The target was a pentatricopeptide repeat-containing protein from rosid plants, or possibly a single domain of it. The site considered here lay toward its C-terminal end and consisted of helices and their adjoining loops.

Target sequence: MGRSCKKIMDAYKVFDEMGERSVVSWNAVITACVESCWLGDAIGYFVKMMDFGFELDETTMVVVLSACIKLGNLSLGKWIHSQMIERGMVLNYQLGTTLVDMYMKCGAVGYARLVFNTMKERNVWTWSAMILGLAQHGYATEALKLFSMIMKRFSICPNYVTFLGVLCACSHAAMVDDGY

Starting minibinder sequence: SEDAPLPGETEEERKRRVRHNRIPGPVYPVAKAVLKARAEGKSRAERMALVAQLMALIKEYGQ

Co-folded model of the target and the binder:
């Protein structure tokens, strides 16, 4: 319960009583719900936002996909992805990387590969999400192949998360026995 | 020096190139060595020693 729970409930009461709302205010309340791990409420506000006819933007989708990650709810993630497609939203670096991360963390490696392969351009965060996700699912050889590919590209500089993915792949491989 | 600016290169582009050129050279070979040690049936202790080497290499790489 604590002070932060009561403080957050007071903020939601203020939002619900506002006479005028905007995409910015909807994104703010959804974000607050996700940050407080009130994931059902976050999705509820997202659905209300759509029911009121507000246009969904990149921030909206990133926040609700992060809620899907925390829930581990693949079906919800697929539904949100379909909403992005239906609305003709451009799959830029941030949205594409968020989708890859969501599918990986929900256990749908095949869907993550599909998103990654259909993205027009990828940045270091996109590659890191793929490498770390593959490593966490036990695909160490594939993760290292992707790492070797980014080593050849001047425009992509590995970051700390890239190296965490490499370390994760190797640690998993080192700890798991193939038998005798 | 290969760290010097190239013609038409922005400072941000130069910083990215210099950081890329400073990626610890052994990171990929040591990572491959972990997979090889597992395939060859090396002990868990031997494989984890290679992981420790990899970790040390990565810790020295700047953000």
């Amino acid at each position: 319960m604590g002070r932060s729970c009561k403080k957050i409930m007071d903020a939601y009461k203020v939002f619900d009583e506002m006479g005028e709302r905007s995409v910015v205010s909807w994104n703010a309340v959804i974000t607050a719900c996700v940050e407080s791990c009130w994931l059902g409420d976050a999705i509820g506000y997202f659905v209300k936002m759509m029911d009121f006819g507000f246009e969904l933007d990149e921030t909206t989708m990133v926040v609700v996909l992060s809620a899907c990650i925390k829930l581990g709810n693949l079906s919800l993630g697929k539904w949100i992805h379909s909403q992005m497609i239906e609305r003709g939203m451009v799959l830029n670096y941030q949205l594409g990387t968020t989708l890859v991360d969501m599918y990986m963390k929900c256990g749908a490696v095949g869907y993550a590969r599909l998103v990654f392969n259909t993205m027009k351009e990828r940045n270091v965060w996109t590659w890191s999400a793929m490498i770390l996700g593959l490593a966490q699912h036990g695909y160490a050889t594939e993760a290292l192949k992707l790492f070797s590919m980014i080593m050849k590209r001047f425009s992509i500089c590995p970051n700390y998360v890239t190296f965490l993915g490499v370390l994760c792949a190797c640690s998993h491989a080192a700890m798991v026995d193939d038998g005798y | 020096s290969e760290d010097a600016p190239l013609p038409g290169e922005t400072e941000e582009e130069r910083k990215r190139r210099v950081r890329h050129n400073r990626i610890p050279g052994p990171v990929y070979p040591v990572a491959k060595a972990v997979l090889k040690a597992r395939a060859e049936g090396k002990s868990r202790a031997e494989r984890m020693a290679l992981v420790a080497q990899l970790m040390a290499l990565i810790k020295e790489y700047g953000q």

The binder had 63 residues, and its starting form could not be placed on the target with confidence. Every structure and effect described here was predicted by a model, and none was checked by experiment. Each variant was made by mutating the parent, meaning the best binder up to that point.

## Variant 1: K32R

K32R exchanged lysine for arginine in the binder's helix 1, where K32 had no reliable contacts. Predicted binding was reduced. The variant's position on the target was also uncertain, so no contact could explain the loss.

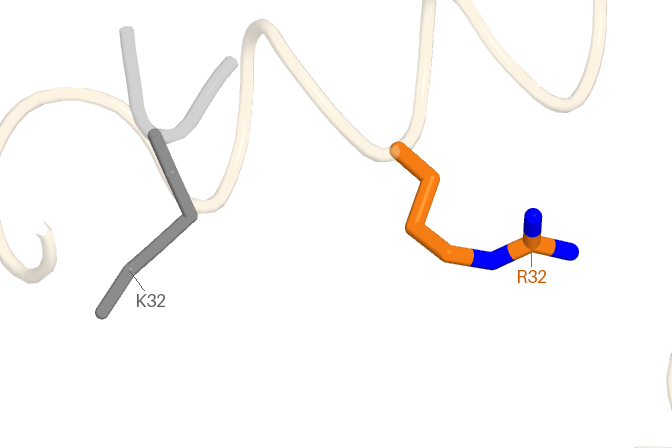
K32R, with the old binder overlaid on the new pose, the old side chain gray and the new one orange; target residues, blue in close-ups, are too distant to appear. The close-ups each come from a single predicted structure, whose polar contacts are dashed; the discussion ignores those that don't recur across predictions.

## Variant 2: R38W

R38W put a large aromatic group in place of a helix 1 arginine whose partners were unknown. This reduced predicted binding, and the binder still had no settled placement from which to infer a cause.

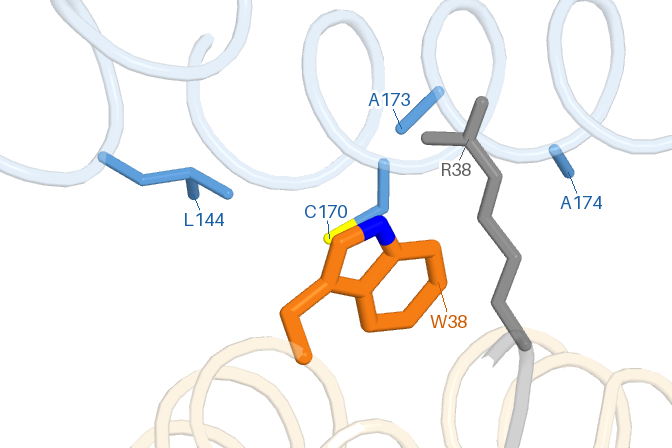
R38W near target L144, C170, A173 and A174, with the old binder overlaid.

## Variant 3: L35M and R38W

The same tryptophan was combined with L35M, one turn away; neither original residue had assignable contacts. Predicted binding was again reduced. Adding the flexible methionine did not produce a trustworthy complex.

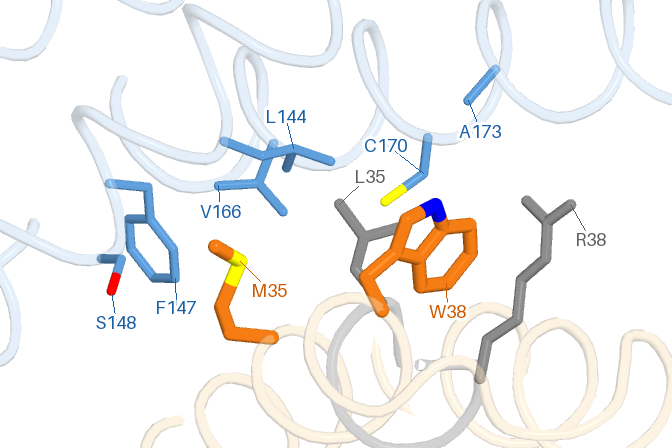
L35M and R38W near target L144, F147, V166 and C170, with the old binder overlaid.

## Variant 4: I23V and R38E

I23V shortened a helix 1 side chain and R38E reversed a charge, both at positions without defined partners. The pair reduced predicted binding. With the docking still uncertain, the cause remained unknown.

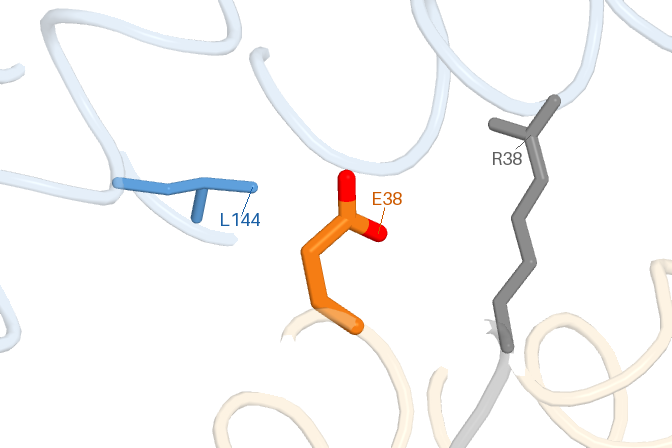
R38E near target L144, with the old binder overlaid.

## Variant 5: A52N

In helix 2, A52N replaced an alanine that had no established contacts. Predicted binding was reduced, and the starting design remained the parent. No reliable interface emerged, although asparagine's poorer fit to helices may have contributed.

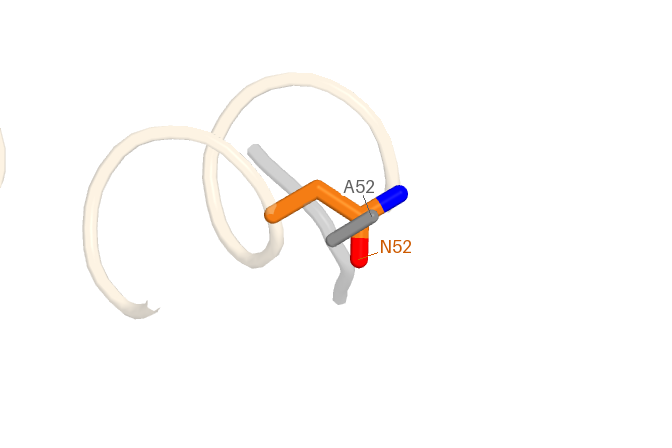
A52N, with no target residue near enough to show.

## Variant 6: P24M and P29A

P24M and P29A removed two helix 1 prolines, neither with known target partners. Predicted binding improved greatly, and this variant became the parent.

The binder now sat in a well-defined position. Its M24 nestled among target F147, I150, M151, P158 and F163, while A29 made no consistent contact. Methionine plausibly suited this hydrophobic patch because it is nonpolar and adaptable in shape. Proline also lacks the backbone NH needed for helical hydrogen bonding, so either replacement may have steadied the helix. The two contributions could not be separated.

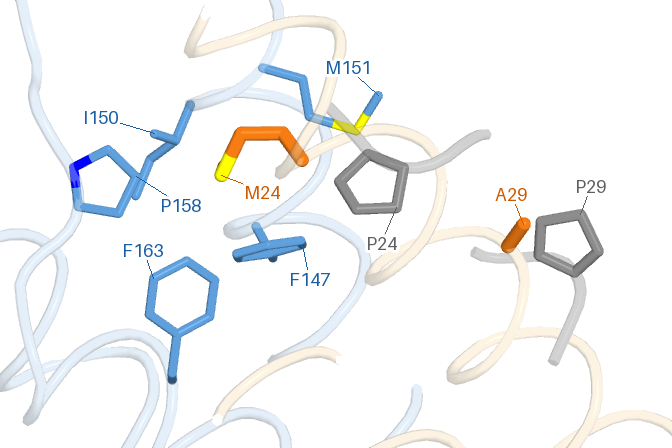
P24M and P29A with target F147, I150, M151, P158 and F163, and the old binder overlaid.

## Variant 7: K32M and R47V

K32M and R47V each removed a positive charge. Binder K32 had only grazed target L144, whereas R47, in helix 2, had rested against A174, hydrogen-bonded to its backbone and formed a salt bridge with D177. Predicted binding was sharply reduced.

M32 packed against L144 and V47 still touched A174, but the polar bonds were gone. Elsewhere, binder I58 gained target L167 and binder R17 lost F154. Losing the arginine's bonds was the likeliest cause, though neither mutation was tried alone.

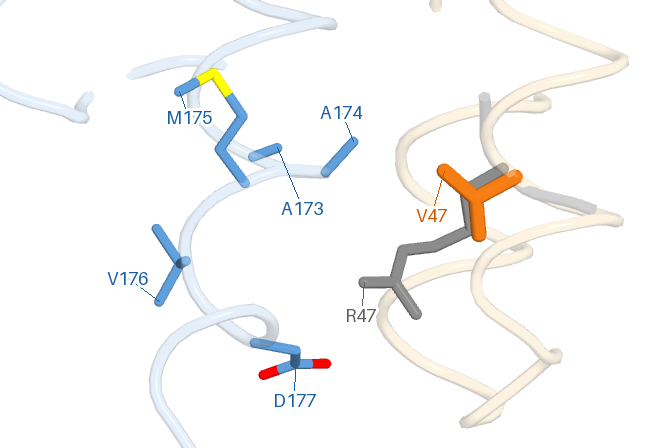
R47V beside target A173, A174, M175, V176 and D177.

## Variant 8: I58F

I58F enlarged a helix 2 residue that had lain against target F163. The result was reduced predicted binding. F58 reached both Y160 and F163, but binder M24 lost its own contact with F163, suggesting that the ring disturbed packing already in place.

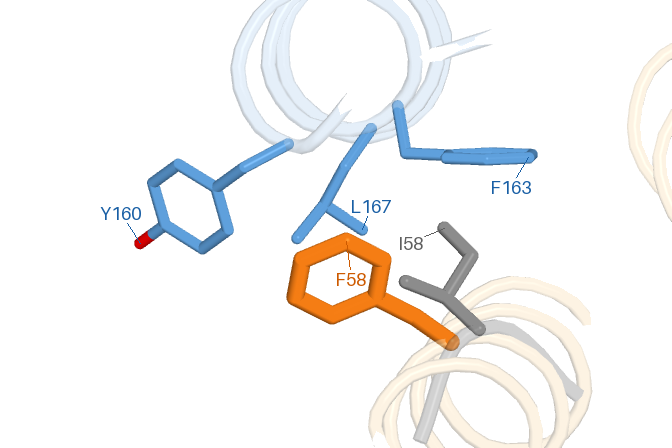
I58F beside target Y160, F163 and L167.

## Variant 9: P26E

P26E replaced another helix 1 proline, one with no persistent target contact. Predicted binding improved, and the mutation was carried forward.

E26 also stayed clear of the target, yet contacts shifted elsewhere. Binder H20 traded packing on target M151 for P158, M48 gained M175 and I58 gained L167, while I23 lost F163 and M24 lost I150. The benefit was probably indirect, perhaps through a more regular helix that seated the binder differently.

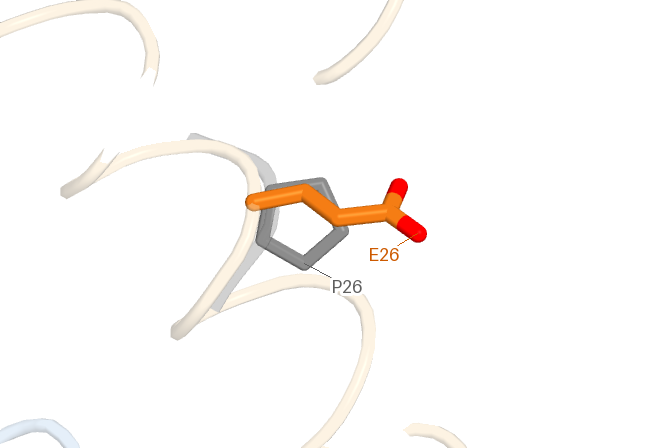
P26E, with no target residue within drawing range.

## Variant 10: V27M and R47N

V27M lengthened a helix 1 residue touching target F147 and F163, and R47N replaced the arginine bonded to A174 and D177. Together they reduced predicted binding.

The binder docked differently, with M27 retaining only F163 and N47 making no lasting contact. Asparagine, shorter and uncharged, probably could not do the arginine's job, but the methionine may have shared responsibility.

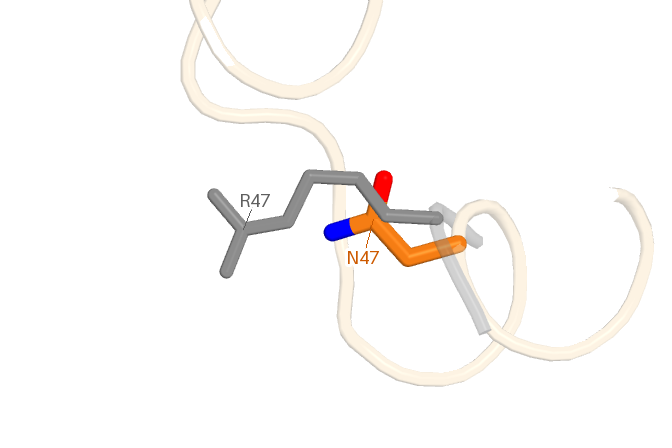
R47N, with the old binder overlaid and no target residue close enough to show.

## Variant 11: R47S and Y61F

R47S shortened the binder's partner for target A174 and D177, while Y61F removed the hydroxyl from a helix 2 tyrosine touching F163. A large reduction in predicted binding followed.

F61 contacted N159, Y160 and F163, but S47 only leaned on A174, without a hydrogen bond or salt bridge. Binder R17 and H20 both lost target F154, and H20 also lost P158. Position 47 was again the probable cause, though again a second mutation was present.

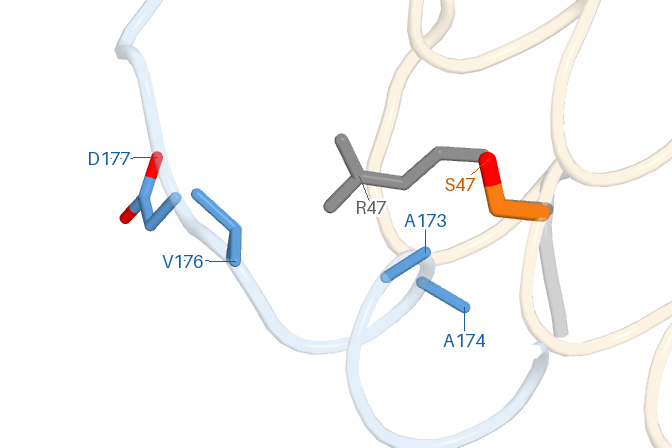
R47S beside target A173, A174, V176 and D177.

## Variant 12: V27F

V27F placed a ring where the binder's valine had met target F147 and F163. Predicted binding was essentially unchanged, and the parent was retained.

F27 kept both partners and added V166, which binder L54 lost. Binder K32, I58 and Y61 gained interactions, while R17 lost target F154. The patch apparently accommodated the ring by redistributing contacts, without net benefit.

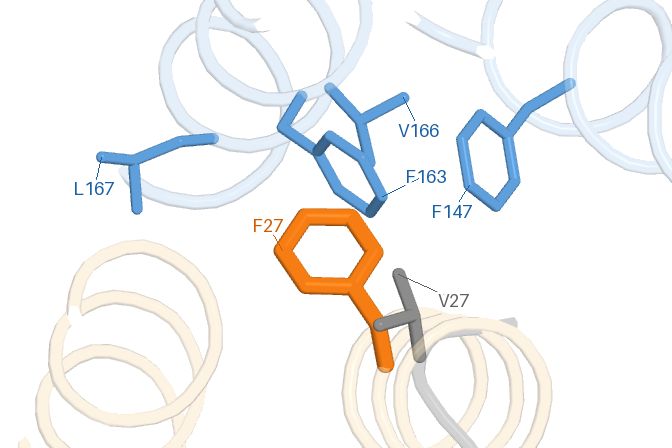
V27F among target F147, F163, V166 and L167.

## Variant 13: Y28F and L54M

Y28F altered a helix 1 tyrosine lying across target L144, F147, S148 and M151, and L54M a helix 2 leucine against V166, L167 and C170. Predicted binding was reduced.

Both new residues kept those partners, but binder R17 lost target F154, and H20 lost F154 and P158. Small changes in shape may have shifted helix 1 away from that loop; which mutation mattered was unclear.

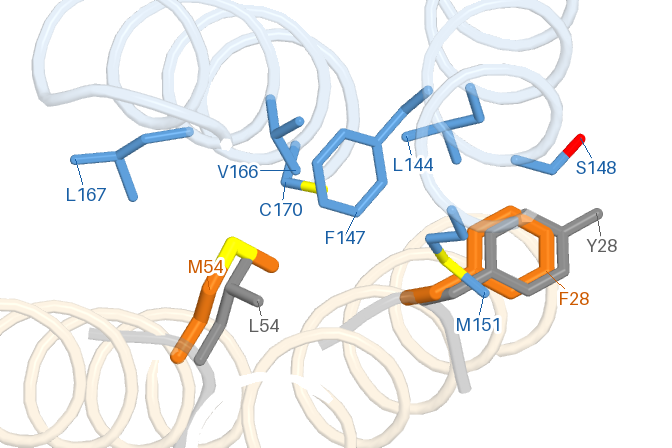
Y28F and L54M with target L144, F147, S148, M151, V166, L167 and C170.

## Variant 14: R47K

R47K substituted lysine for the arginine that engaged target A174 and D177. This left predicted binding about the same, and the parent kept arginine.

K47 preserved the packing, backbone hydrogen bond and salt bridge, which suggested that a long, positive side chain was what valine, asparagine and serine had failed to supply. Binder R38 lost its bonds to target A173, V176 and D178 at no evident cost.

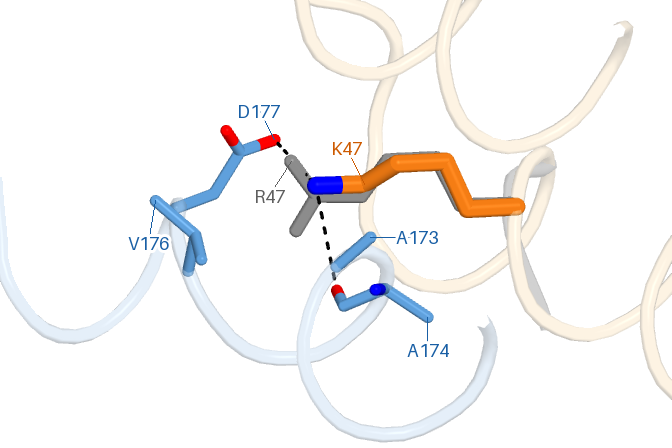
R47K beside target A173, A174, V176 and D177.

## Variant 15: G62F

Near the end of helix 2, G62F replaced a glycine that had no regular contact with the target. It improved predicted binding, giving a new parent.

F62 lay against target N159, Y160 and F163, with no contacts lost elsewhere. The ring probably extended the hydrophobic interface onto free aromatic surface, whereas the ring at position 58 had seemed to compete with a neighbor.

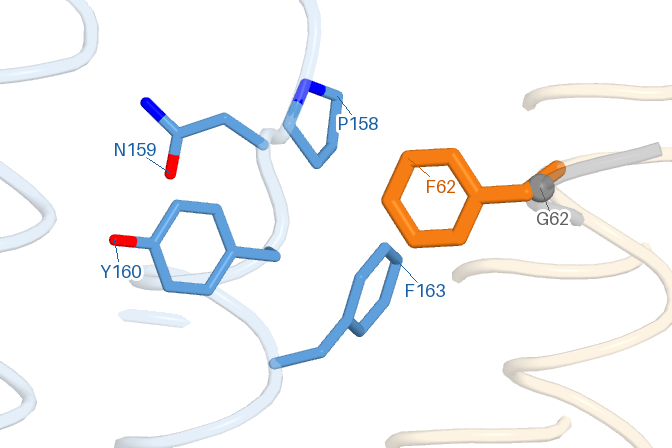
G62F beside target P158, N159, Y160 and F163.

## Variant 16: M55W and F62Y

M55W enlarged a helix 2 residue that had just brushed target L167, and F62Y added a hydroxyl to the ring against N159, Y160 and F163. Predicted binding was greatly reduced.

W55 packed against L167, and Y62 hydrogen-bonded to the Y160 backbone but lost N159. Farther away, binder E2 lost its salt bridge with target K152, and H20 lost its hydrogen bond to M151 and its contact with F154. Either larger residue may have tilted the binder enough to loosen this distant region.

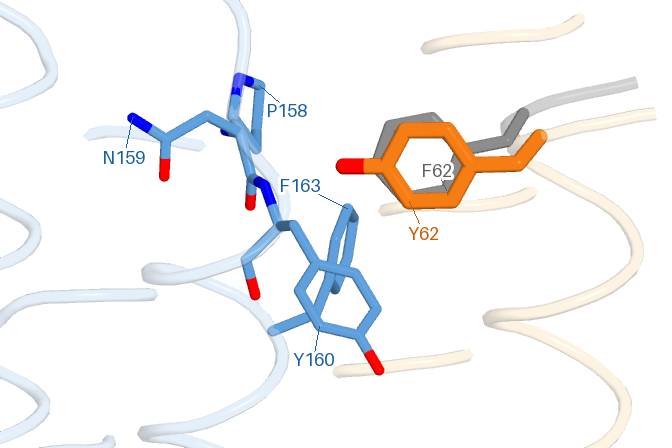
F62Y beside target P158, N159, Y160 and F163.

## Variant 17: A31F

A31F replaced a helix 1 alanine that had touched target L144. The mutation reduced predicted binding.

F31 reached target A143, L144, V166, A169 and C170, and binder V51 gained C170. However, binder H20 lost P158, V34 lost A174, and R38 lost its hydrogen bond to the H172 backbone. The ring may have acted as a wedge, adding local contacts at the expense of the overall fit.

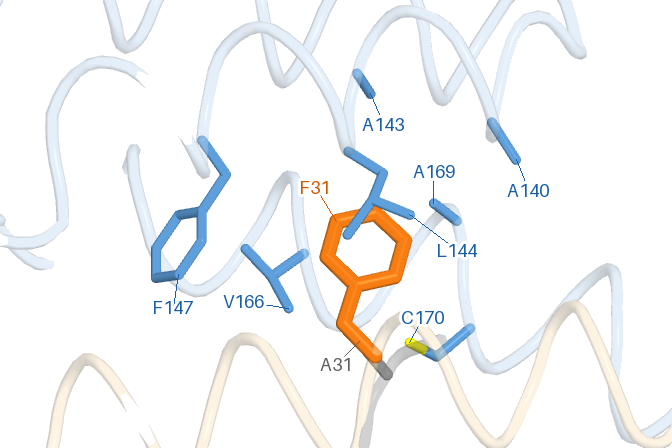
A31F among target A143, L144, V166, A169 and C170.

## Variant 18: L35I

L35I moved the branch point of a helix 1 side chain resting on target A140 and L144. Predicted binding was effectively unchanged, so leucine stayed. I35 skimmed A140, T141, L144, A169, C170 and A173, and this broader, lighter contact may have offset the loss of firmer packing.

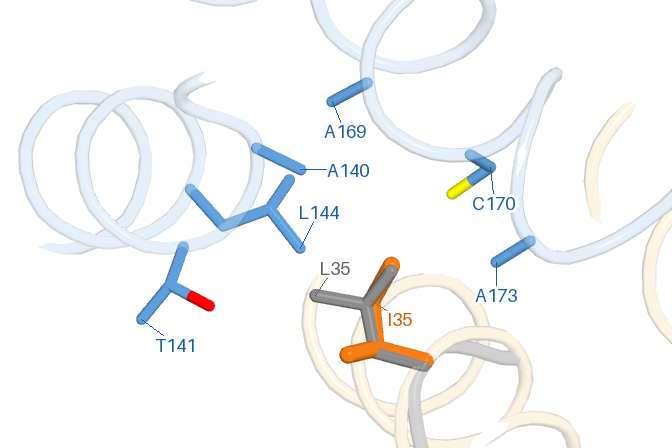
L35I near target A140, T141, L144, A169, C170 and A173.

## The resulting design and its interface

The best design was variant 15, which carried P24M, P26E, P29A and G62F. Its interface was modelled with confidence, and its predicted binding was greatly improved over the start.

Final sequence: SEDAPLPGETEEERKRRVRHNRIMGEVYAVAKAVLKARAEGKSRAERMALVAQLMALIKEYFQ

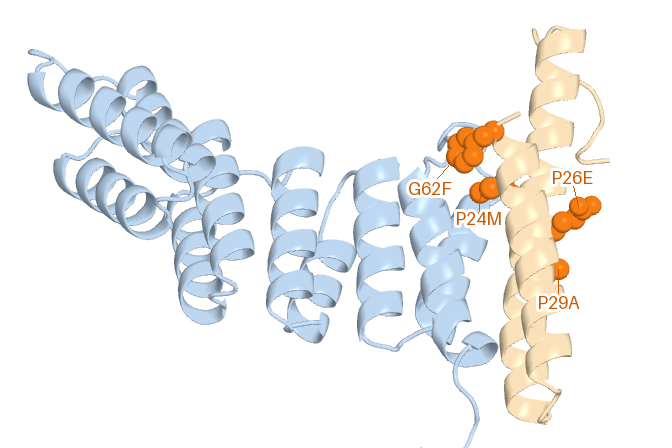
The final complex, with the target pale blue, the binder pale orange and the side chains that differ from the start as orange spheres.

The predictions favored two helices presenting a mostly nonpolar face to target L144, F147, M151, F163, V166 and L167. Helix 1 supplied a flexible methionine at 24, valine or phenylalanine at 27, tyrosine at 28, a small alanine at 31, and leucine or isoleucine at 35. Helix 2 supplied aliphatic L54 and I58, followed by aromatic Y61 and F62 around target F163. At the polar edge, the predictions favored arginine or lysine at binder position 47, able to reach both target D177 and the A174 backbone.

The predictions argued against the original set of prolines in helix 1 and against phenylalanine at 31 or 58. On the evidence of paired mutations only, they also disfavored short, neutral residues at 47, Y28F with L54M, and M55W with F62Y. Extra bulk was favored where it covered free surface, as at 62, and brought no predicted gain where it displaced existing contacts in an already seated binder.